# Designing a minibinder against carbonic anhydrase

The target is carbonic anhydrase: MYCTLICCMDGRFNMAVNEYIRVKYGYVYVDTITDAGPVSKIINESYLKDIEDKIVLISVRKHKSDHLFIAGHHDCAGCPVDDDTQKGYIEEAVDILKKDLKDIKVTGIFIDGDFNIKVVKEV

The starting binder is: GNEAEIEALEAILDEFAEMVRILHRMINELQGGDPELIARLEQMIAIIRDMADMIHEIMERLRQQ

Predicted structure:
């Protein structure tokens, strides 16, 4: 059982969020797409087609992923904004992805500097 | 049905996810510090993941009944 995760390449956070998802949601495999600040690239639509092609062509169609997670985190070098602004970007990214990927569940996650994990939006 | 049992198991998984979150925070705070302690914390995470995998399997069987 596969899900899909878009998160920052920062190893401090991508390992933690990957394991949190596996423990809480029980997915055996997490297809993980990383970049430097992928949340900001999604909302600016500069990488949107490339990211969505990976999600759809491999994770959804081949691996049968039924749940997409998009995670942002505190102190992200690729998205250097305060925590409230980052959460707003995550909400926007969820809406953009859900508009294009209506048949799967989309969950936005924020990880703060104390590693508190918050579901920001789920559709 | 098995709804009450499934809800109880989901509550346990939420507690396990919180424990994993705390353990990762501890590892992050210890970076550059004590590698033997970090390895023990990572072992605790692996044990919790194994228990969560078993609980998810039990819940899947209950949903099929």
């Amino acid at each position: 059982m596969y899900c899909t995760l878009i998160c920052c390449m920062d190893g401090r956070f991508n390992m933690a969020v990957n394991e949190y998802i596996r423990v809480k949601y029980g997915y055996v495999y997490v297809d993980t797409i990383t970049d430097a600040g992928p949340v900001s690239k999604i909302i600016n639509e500069s990488y949107l087609k490339d990211i969505e092609d990976k999600i759809v062509l491999i994770s959804v169609r081949k691996h049968k992923s039924d749940h997409l997670f998009i995670a942002g985190h505190h102190d992200c070098a690729g998205c250097p904004v305060d925590d409230d602004t980052q959460k707003g970007y995550i909400e926007e990214a969820v809406d953009i992805l859900k508009k294009d990927l209506k048949d799967i569940k989309v969950t936005g996650i924020f990880i703060d500097g104390d590693f508190n994990i918050k579901v920001v939006k789920e559709v | 049905g098995n709804e009450a049992e499934i809800e109880a198991l989901e509550a346990i998984l939420d507690e396990f996810a919180e424990m994993v979150r705390i353990l990762h925070r501890m590892i992050n705070e210890l970076q550059g510090g004590d590698p033997e302690l970090i390895a023990r914390l990572e072992q605790m995470i692996a044990i919790i993941r194994d228990m969560a995998d078993m609980i998810h399997e039990i819940m899947e069987r209950l949903r099929q009944q």

Every structure and binding outcome here is computed rather than measured.

## Trial 1: alanine 52 to isoleucine

This substitution in the binder's second helix reduces predicted binding. Isoleucine adds hydrophobic bulk, but neither version settles reliably on the target, so no contacts explain the drop. The starting design stays the current lead.

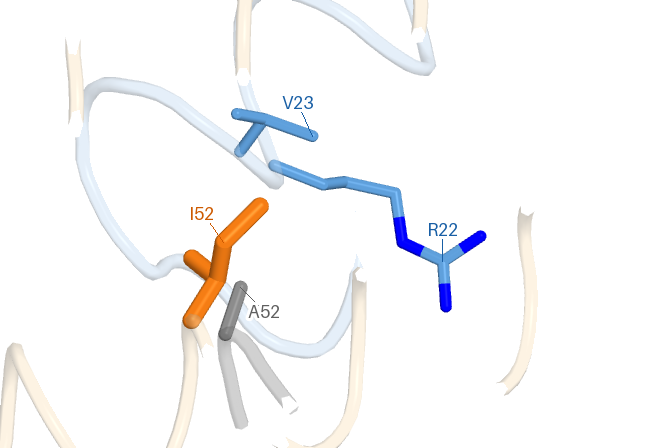
Alanine 52 to isoleucine near target Arg22 and Val23, with the old side chain gray, the new one orange and target residues blue. Each close-up shows one of several predicted models, with close polar atoms joined by dashes; the text follows the consensus of the predictions, so the two can differ.

## Trial 2: arginine 21 to threonine, arginine 49 to glutamate

Replacing an arginine in each binder helix has a negative predicted effect. The net charge shifts considerably, yet the binder's placement remains uncertain. Both substitutions are dropped.

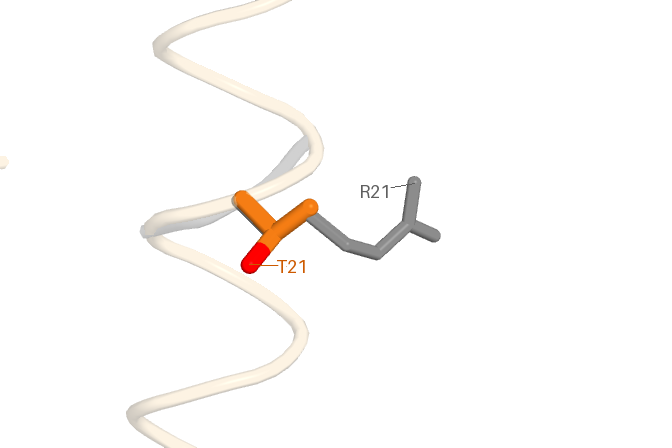
Arginine 21 to threonine, with the old binder overlaid on the new pose and no target residue near enough to draw.

## Trial 3: leucine 13 to tyrosine, alanine 17 to asparagine, arginine 21 to phenylalanine, arginine 49 to proline

Together, these are inferior by the score and are discarded. Proline tends to disrupt helices and may do so in the second one, but without a dependable pose the cause is unclear.

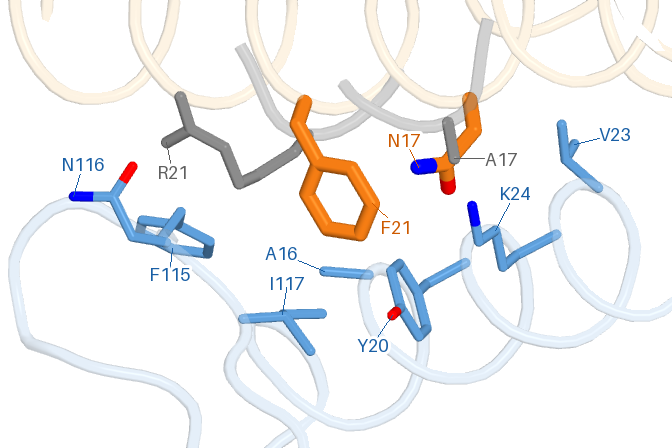
Arginine 21 to phenylalanine and alanine 17 to asparagine, with target residues including Ala16, Tyr20, Lys24 and Ile117.

## Trial 4: alanine 17 to lysine, isoleucine 45 to leucine

Predicted binding is reduced by this pair. The first helix gains a charge and the second exchanges similar hydrophobic residues, with no trustworthy interface to interpret. The starting design is retained.

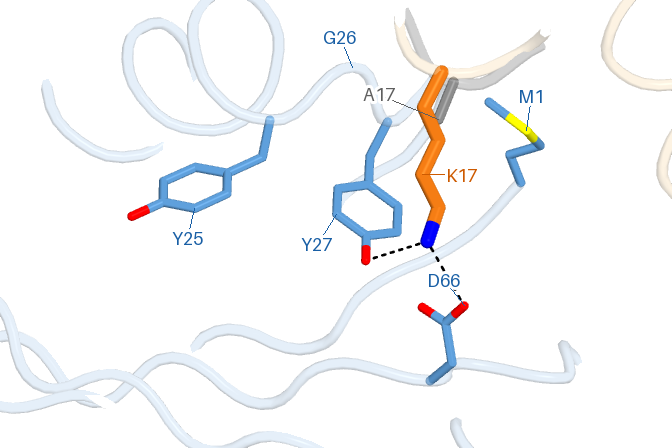
Alanine 17 to lysine near target Tyr25, Gly26 and Tyr27, with the old binder overlaid on the new pose.

## Trial 5: aspartate 14 to tryptophan, isoleucine 45 to leucine, arginine 49 to lysine, histidine 56 to glutamate

This set, spanning both helices, is predicted to destabilize the complex. The binder's position is still unresolved, so no single substitution can be blamed, and none is kept.

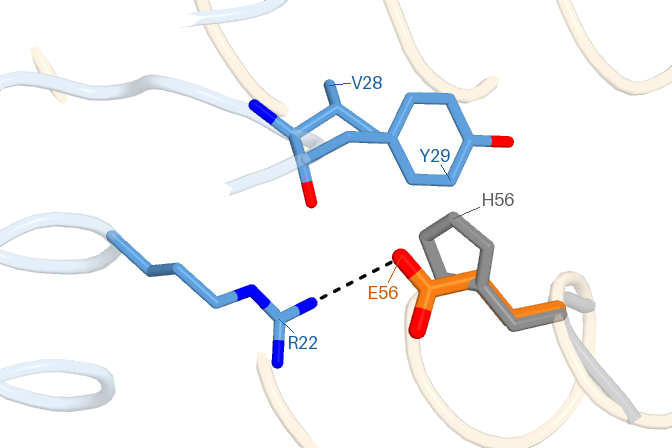
Histidine 56 to glutamate near target Arg22, Val28 and Tyr29, with the old binder overlaid on the new pose.

## Trial 6: arginine 21 to leucine

Predicted binding is greatly improved by this first-helix substitution. A well-defined pose emerges, with binder Leu21 nestled against target Ala16, Tyr20 and Ile117. That largely hydrophobic patch probably welcomes leucine, whereas burying a charged arginine would be costly. This design becomes the current lead.

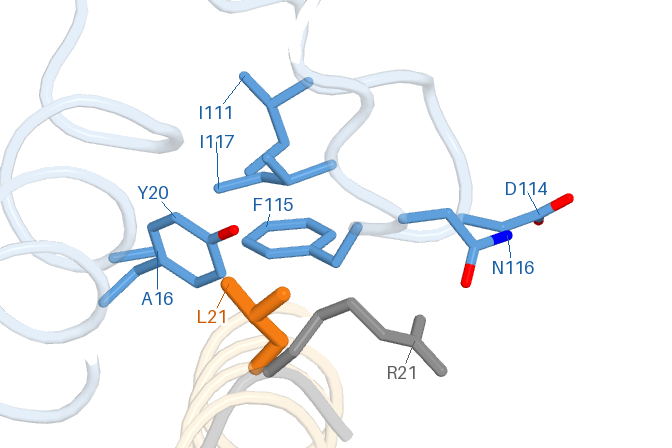
Arginine 21 to leucine, with target residues including Ala16, Tyr20, Phe115 and Ile117.

## Trial 7: glutamate 10 to glutamine, isoleucine 22 to threonine

The predicted effect of these first-helix substitutions is positive, and both are carried forward. Binder Glu10 had no lasting target contact, but Gln10, whose amide can donate a hydrogen bond, bonds to the backbone of target Lys24. Binder position 22 makes no consistent contact either way. Gln10 is the likelier contributor, though neither is tested alone.

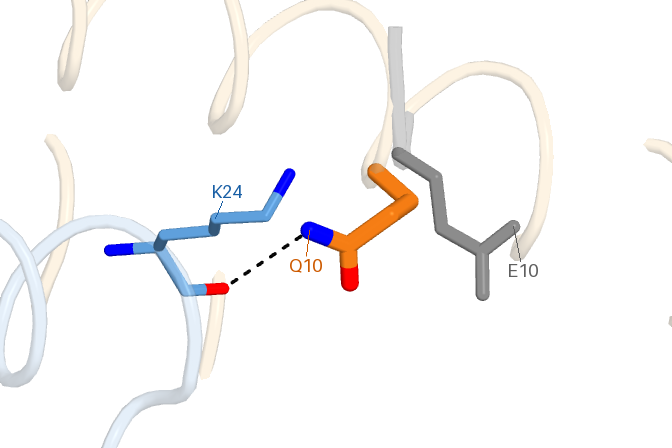
Glutamate 10 to glutamine beside target Lys24.

## Trial 8: aspartate 14 to tryptophan, leucine 21 to tyrosine, histidine 24 to tyrosine, arginine 49 to leucine

This combination is predicted to destabilize the complex severely and is set aside. Binder Asp14 and Arg49 formed salt bridges with target Lys24 and Glu19, respectively, while their replacements only rest against those residues. Binder Tyr21 adds packing and a backbone hydrogen bond with target Phe115, which binder Tyr24, unlike His24, does not touch.

New polar contacts elsewhere, including a salt bridge from binder Asp53 to target Arg22, evidently do not compensate. The lost salt bridges and crowding by larger rings are both plausible causes.

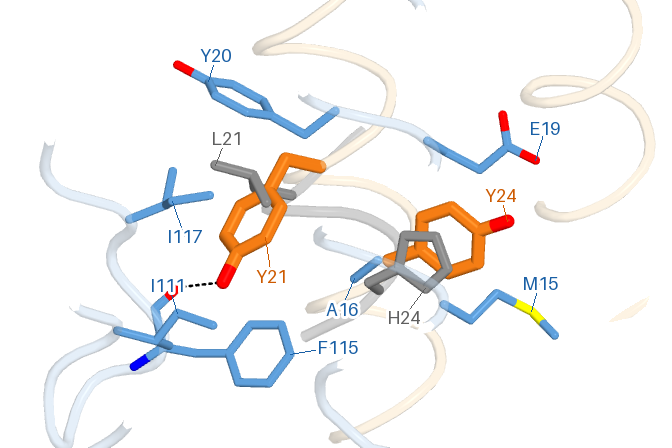
Leucine 21 to tyrosine and histidine 24 to tyrosine, with target residues including Ala16, Glu19, Tyr20 and Phe115.

## Trial 9: glycine 1 to serine, histidine 24 to tyrosine, asparagine 28 to histidine, aspartate 50 to glutamate

The resulting design is superior by the score and becomes the current lead. In the first helix, binder Tyr24 keeps the histidine's contacts with target Met15, Ala16, Glu19 and Phe115. Binder His28 touches target Phe115, as asparagine did, and also reaches Arg12. Binder Arg49 shifts its packing from target Glu19 to Arg22, while binder positions 1 and 50 have no steady contacts.

The larger side chains at 24 and 28 may cover the surface more fully, but the credit belongs to the group.

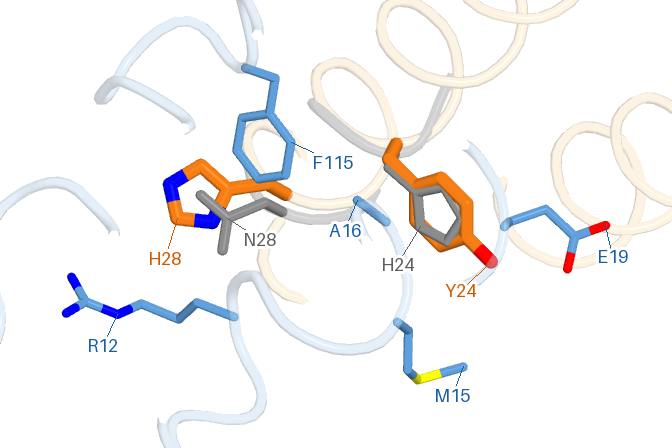
Histidine 24 to tyrosine and asparagine 28 to histidine, with target Arg12, Met15, Ala16, Glu19 and Phe115.

## Trial 10: glutamate 18 to aspartate

Shortening this first-helix side chain leaves predicted binding essentially unchanged. Binder Glu18 only grazed target Tyr20, so losing that contact seems to cost little. Binder Leu21 picks up target Phe115, but the current lead stands.

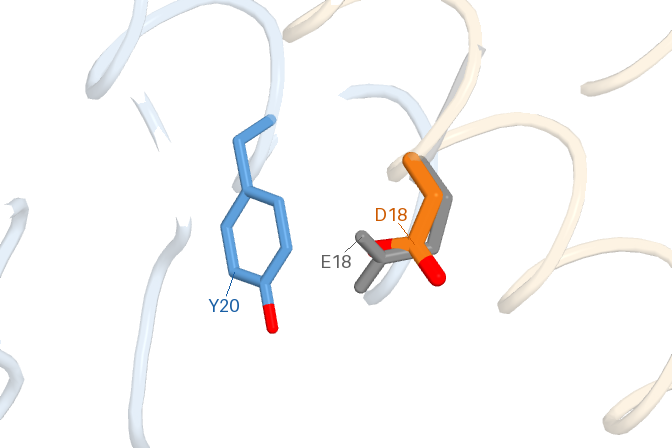
Glutamate 18 to aspartate near target Tyr20.

## Trial 11: leucine 13 to glutamine

Here the predicted effect is negative, and leucine stays. Either first-helix residue merely brushes target Val23 and Lys24. However, binder His56 loses its hydrogen bond to the target's Val23 backbone and its packing against Tyr25. Leucine may help hold the binder's helices in the arrangement that positions His56.

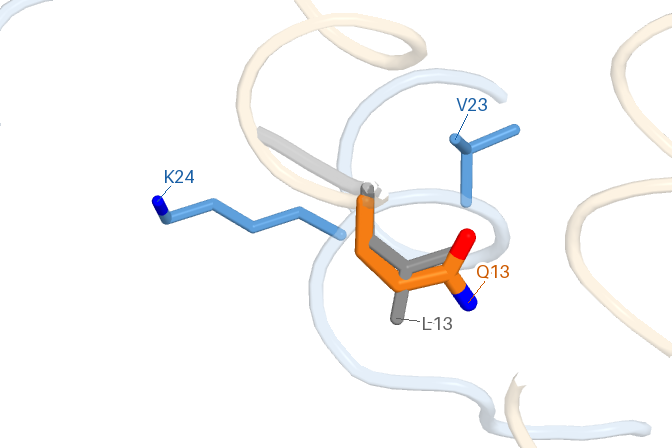
Leucine 13 to glutamine near target Val23 and Lys24.

## Trial 12: leucine 21 to glycine

Removing this side chain reduces predicted binding. Where binder Leu21 sat against target Ala16, Tyr20 and Ile117, glycine only skims Phe115 and Ile117, although binder Ile48 gains contact with target Val23. The hydrophobic patch is probably left underfilled, and glycine may also loosen the helix. Leucine is retained.

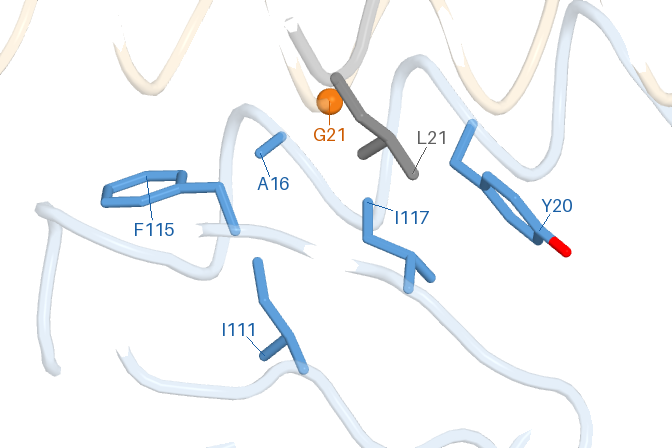
Leucine 21 to glycine, with target Ala16, Tyr20, Ile111, Phe115 and Ile117.

## Trial 13: histidine 56 to leucine

This second-helix substitution is far inferior by the score and is discarded. Binder His56 hydrogen-bonds to the backbone of target Val23 and Gly26 and lies against Tyr25 and Gly26. Leucine keeps only the Gly26 packing. The backbone at the end of this target helix appears to need a polar partner, which leucine cannot supply.

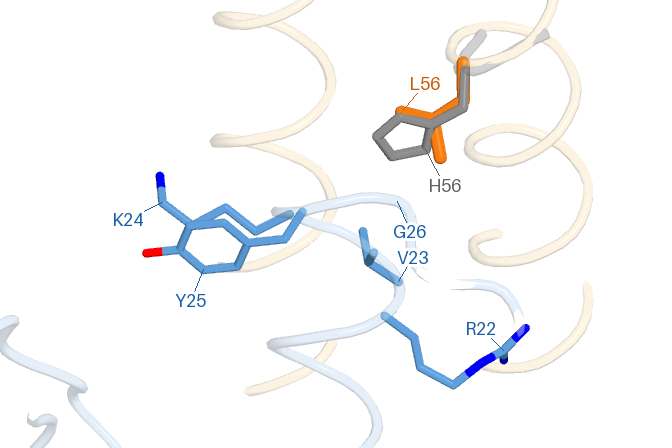
Histidine 56 to leucine beside target residues Arg22 through Gly26.

## Trial 14: tyrosine 24 to phenylalanine

Deleting the hydroxyl has a neutral predicted effect. Binder Phe24 meets the same target residues, Met15, Ala16, Glu19 and Phe115, suggesting that the ring does the work. Binder Ile45 loses touch with target Glu19 at no apparent cost. The current lead keeps tyrosine.

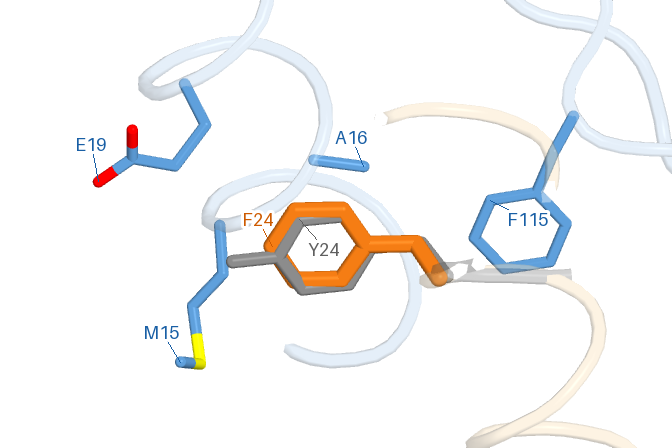
Tyrosine 24 to phenylalanine, with target Met15, Ala16, Glu19 and Phe115.

## Trial 15: alanine 17 to tyrosine

Predicted binding is sharply reduced by this first-helix substitution. Binder Ala17 fits against target Tyr20 and Lys24, and tyrosine adds Val23. But binder Gln10 and Asp14 lose their hydrogen bond and salt bridge to target Lys24, and binder Leu21 leaves target Ala16. The ring probably wedges the helices of binder and target apart, so alanine stays.

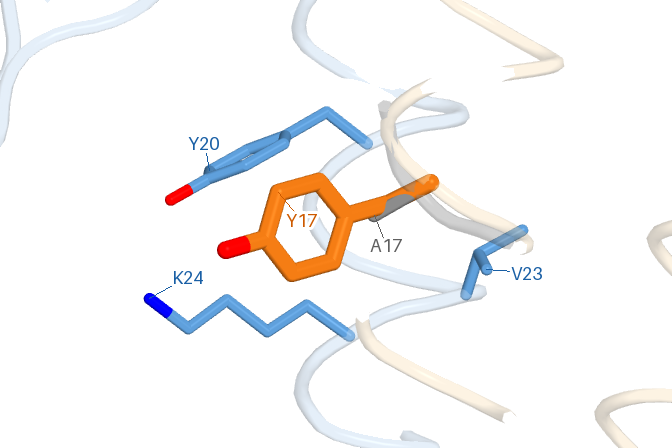
Alanine 17 to tyrosine, with target Tyr20, Val23 and Lys24.

## Trial 16: arginine 25 to lysine

With this first-helix exchange, predicted binding is about the same. Both positively charged residues lie against target Asp114 and Phe115, and lysine adds a salt bridge to Asp114. Competition from water may limit that bridge's value. Arginine remains in the current lead.

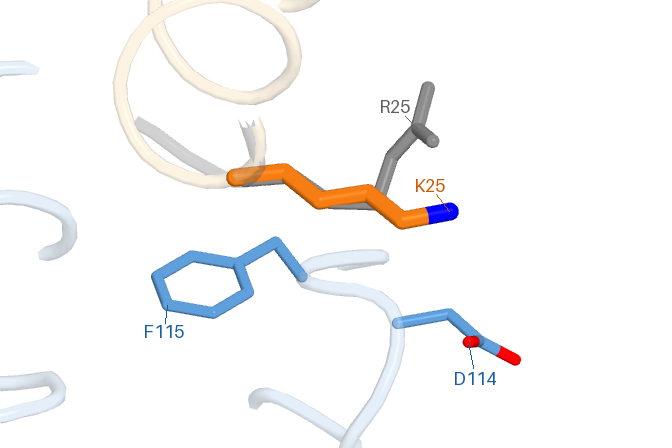
Arginine 25 to lysine beside target Asp114 and Phe115.

## Trial 17: leucine 21 to phenylalanine

The aromatic substitution is predicted to destabilize the complex and is not kept. Binder Phe21 retains leucine's contacts and extends to target Val17, Ile111 and Phe115. Meanwhile, binder Tyr24 and His28 lose target Phe115, and binder Arg25 loses target Asp114. The ring seems to gain contacts at its neighbors' expense, which suggests that leucine is nearer the ideal size.

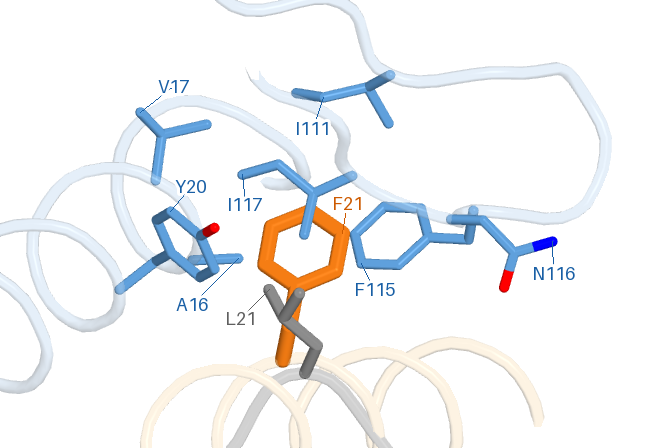
Leucine 21 to phenylalanine, with target residues including Val17, Tyr20, Ile111 and Phe115.

## Trial 18: alanine 8 to glutamate, phenylalanine 16 to leucine

These first-helix substitutions leave predicted binding effectively unchanged and are not adopted. Binder position 8 has no regular target contact, and position 16 only grazes target Val23 with either side chain. Binder Ala17 gains contact with that valine, to no evident benefit.

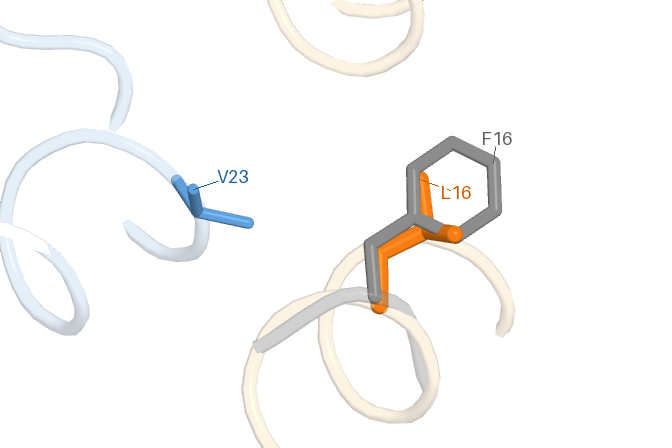
Phenylalanine 16 to leucine near target Val23.

## Trial 19: leucine 13 to isoleucine, aspartate 14 to histidine, glutamate 18 to glutamine, arginine 25 to histidine

The predicted effect of this first-helix set is negative, so the current lead is retained. Binder Ile13 packs against target Lys24, His25 adds a hydrogen bond to the target's Asp114 backbone, and Gln18 still just brushes target Tyr20.

However, binder His14 gives up aspartate's salt bridge to target Lys24, binder Gln10 loses its backbone bond there, and binder Leu21 slips off target Ala16. The weaker hold on Lys24 is a plausible, unisolated cause.

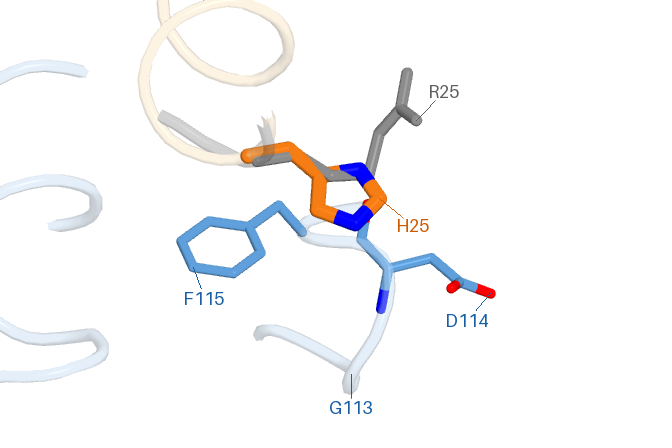
Arginine 25 to histidine, with target Gly113, Asp114 and Phe115.

## The best design and what the predictions favor

The best design comes from trial 9 and includes the substitutions from trials 6 and 7. Its predicted binding is far better than that of the starting design, and its interface is modelled with confidence.

Its sequence is: SNEAEIEALQAILDEFAEMVLTLYRMIHELQGGDPELIARLEQMIAIIREMADMIHEIMERLRQQ

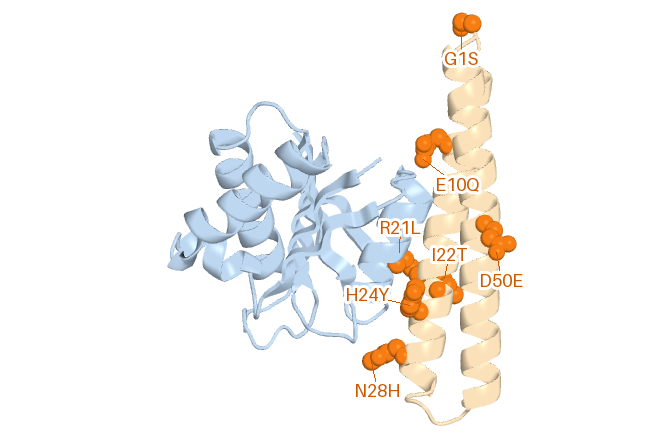
The final complex, with the target pale blue, the binder pale orange and side chains that differ from the start as orange spheres.

The predictions favor a medium-sized hydrophobic residue at binder position 21, facing target Ala16, Tyr20 and Ile117. Leucine outperforms arginine, glycine and phenylalanine there. Nearby, they favor a small residue at 17 and accept either tyrosine or phenylalanine at 24. Arginine or lysine at 25 and histidine at 28 complete the packing around target Phe115.

Polar contacts surround this core. The clearest case is binder His56, which hydrogen-bonds to the backbone of target Val23 and Gly26. Binder Gln10 and Asp14 hold target Lys24, and binder Arg49 pairs with target Glu19 despite the like charge of target Arg22 nearby, though these three are tested only in combinations.

The predictions argue against bulk at 17, leucine at 56, glutamine at 13, and any added contact that displaces those already in place.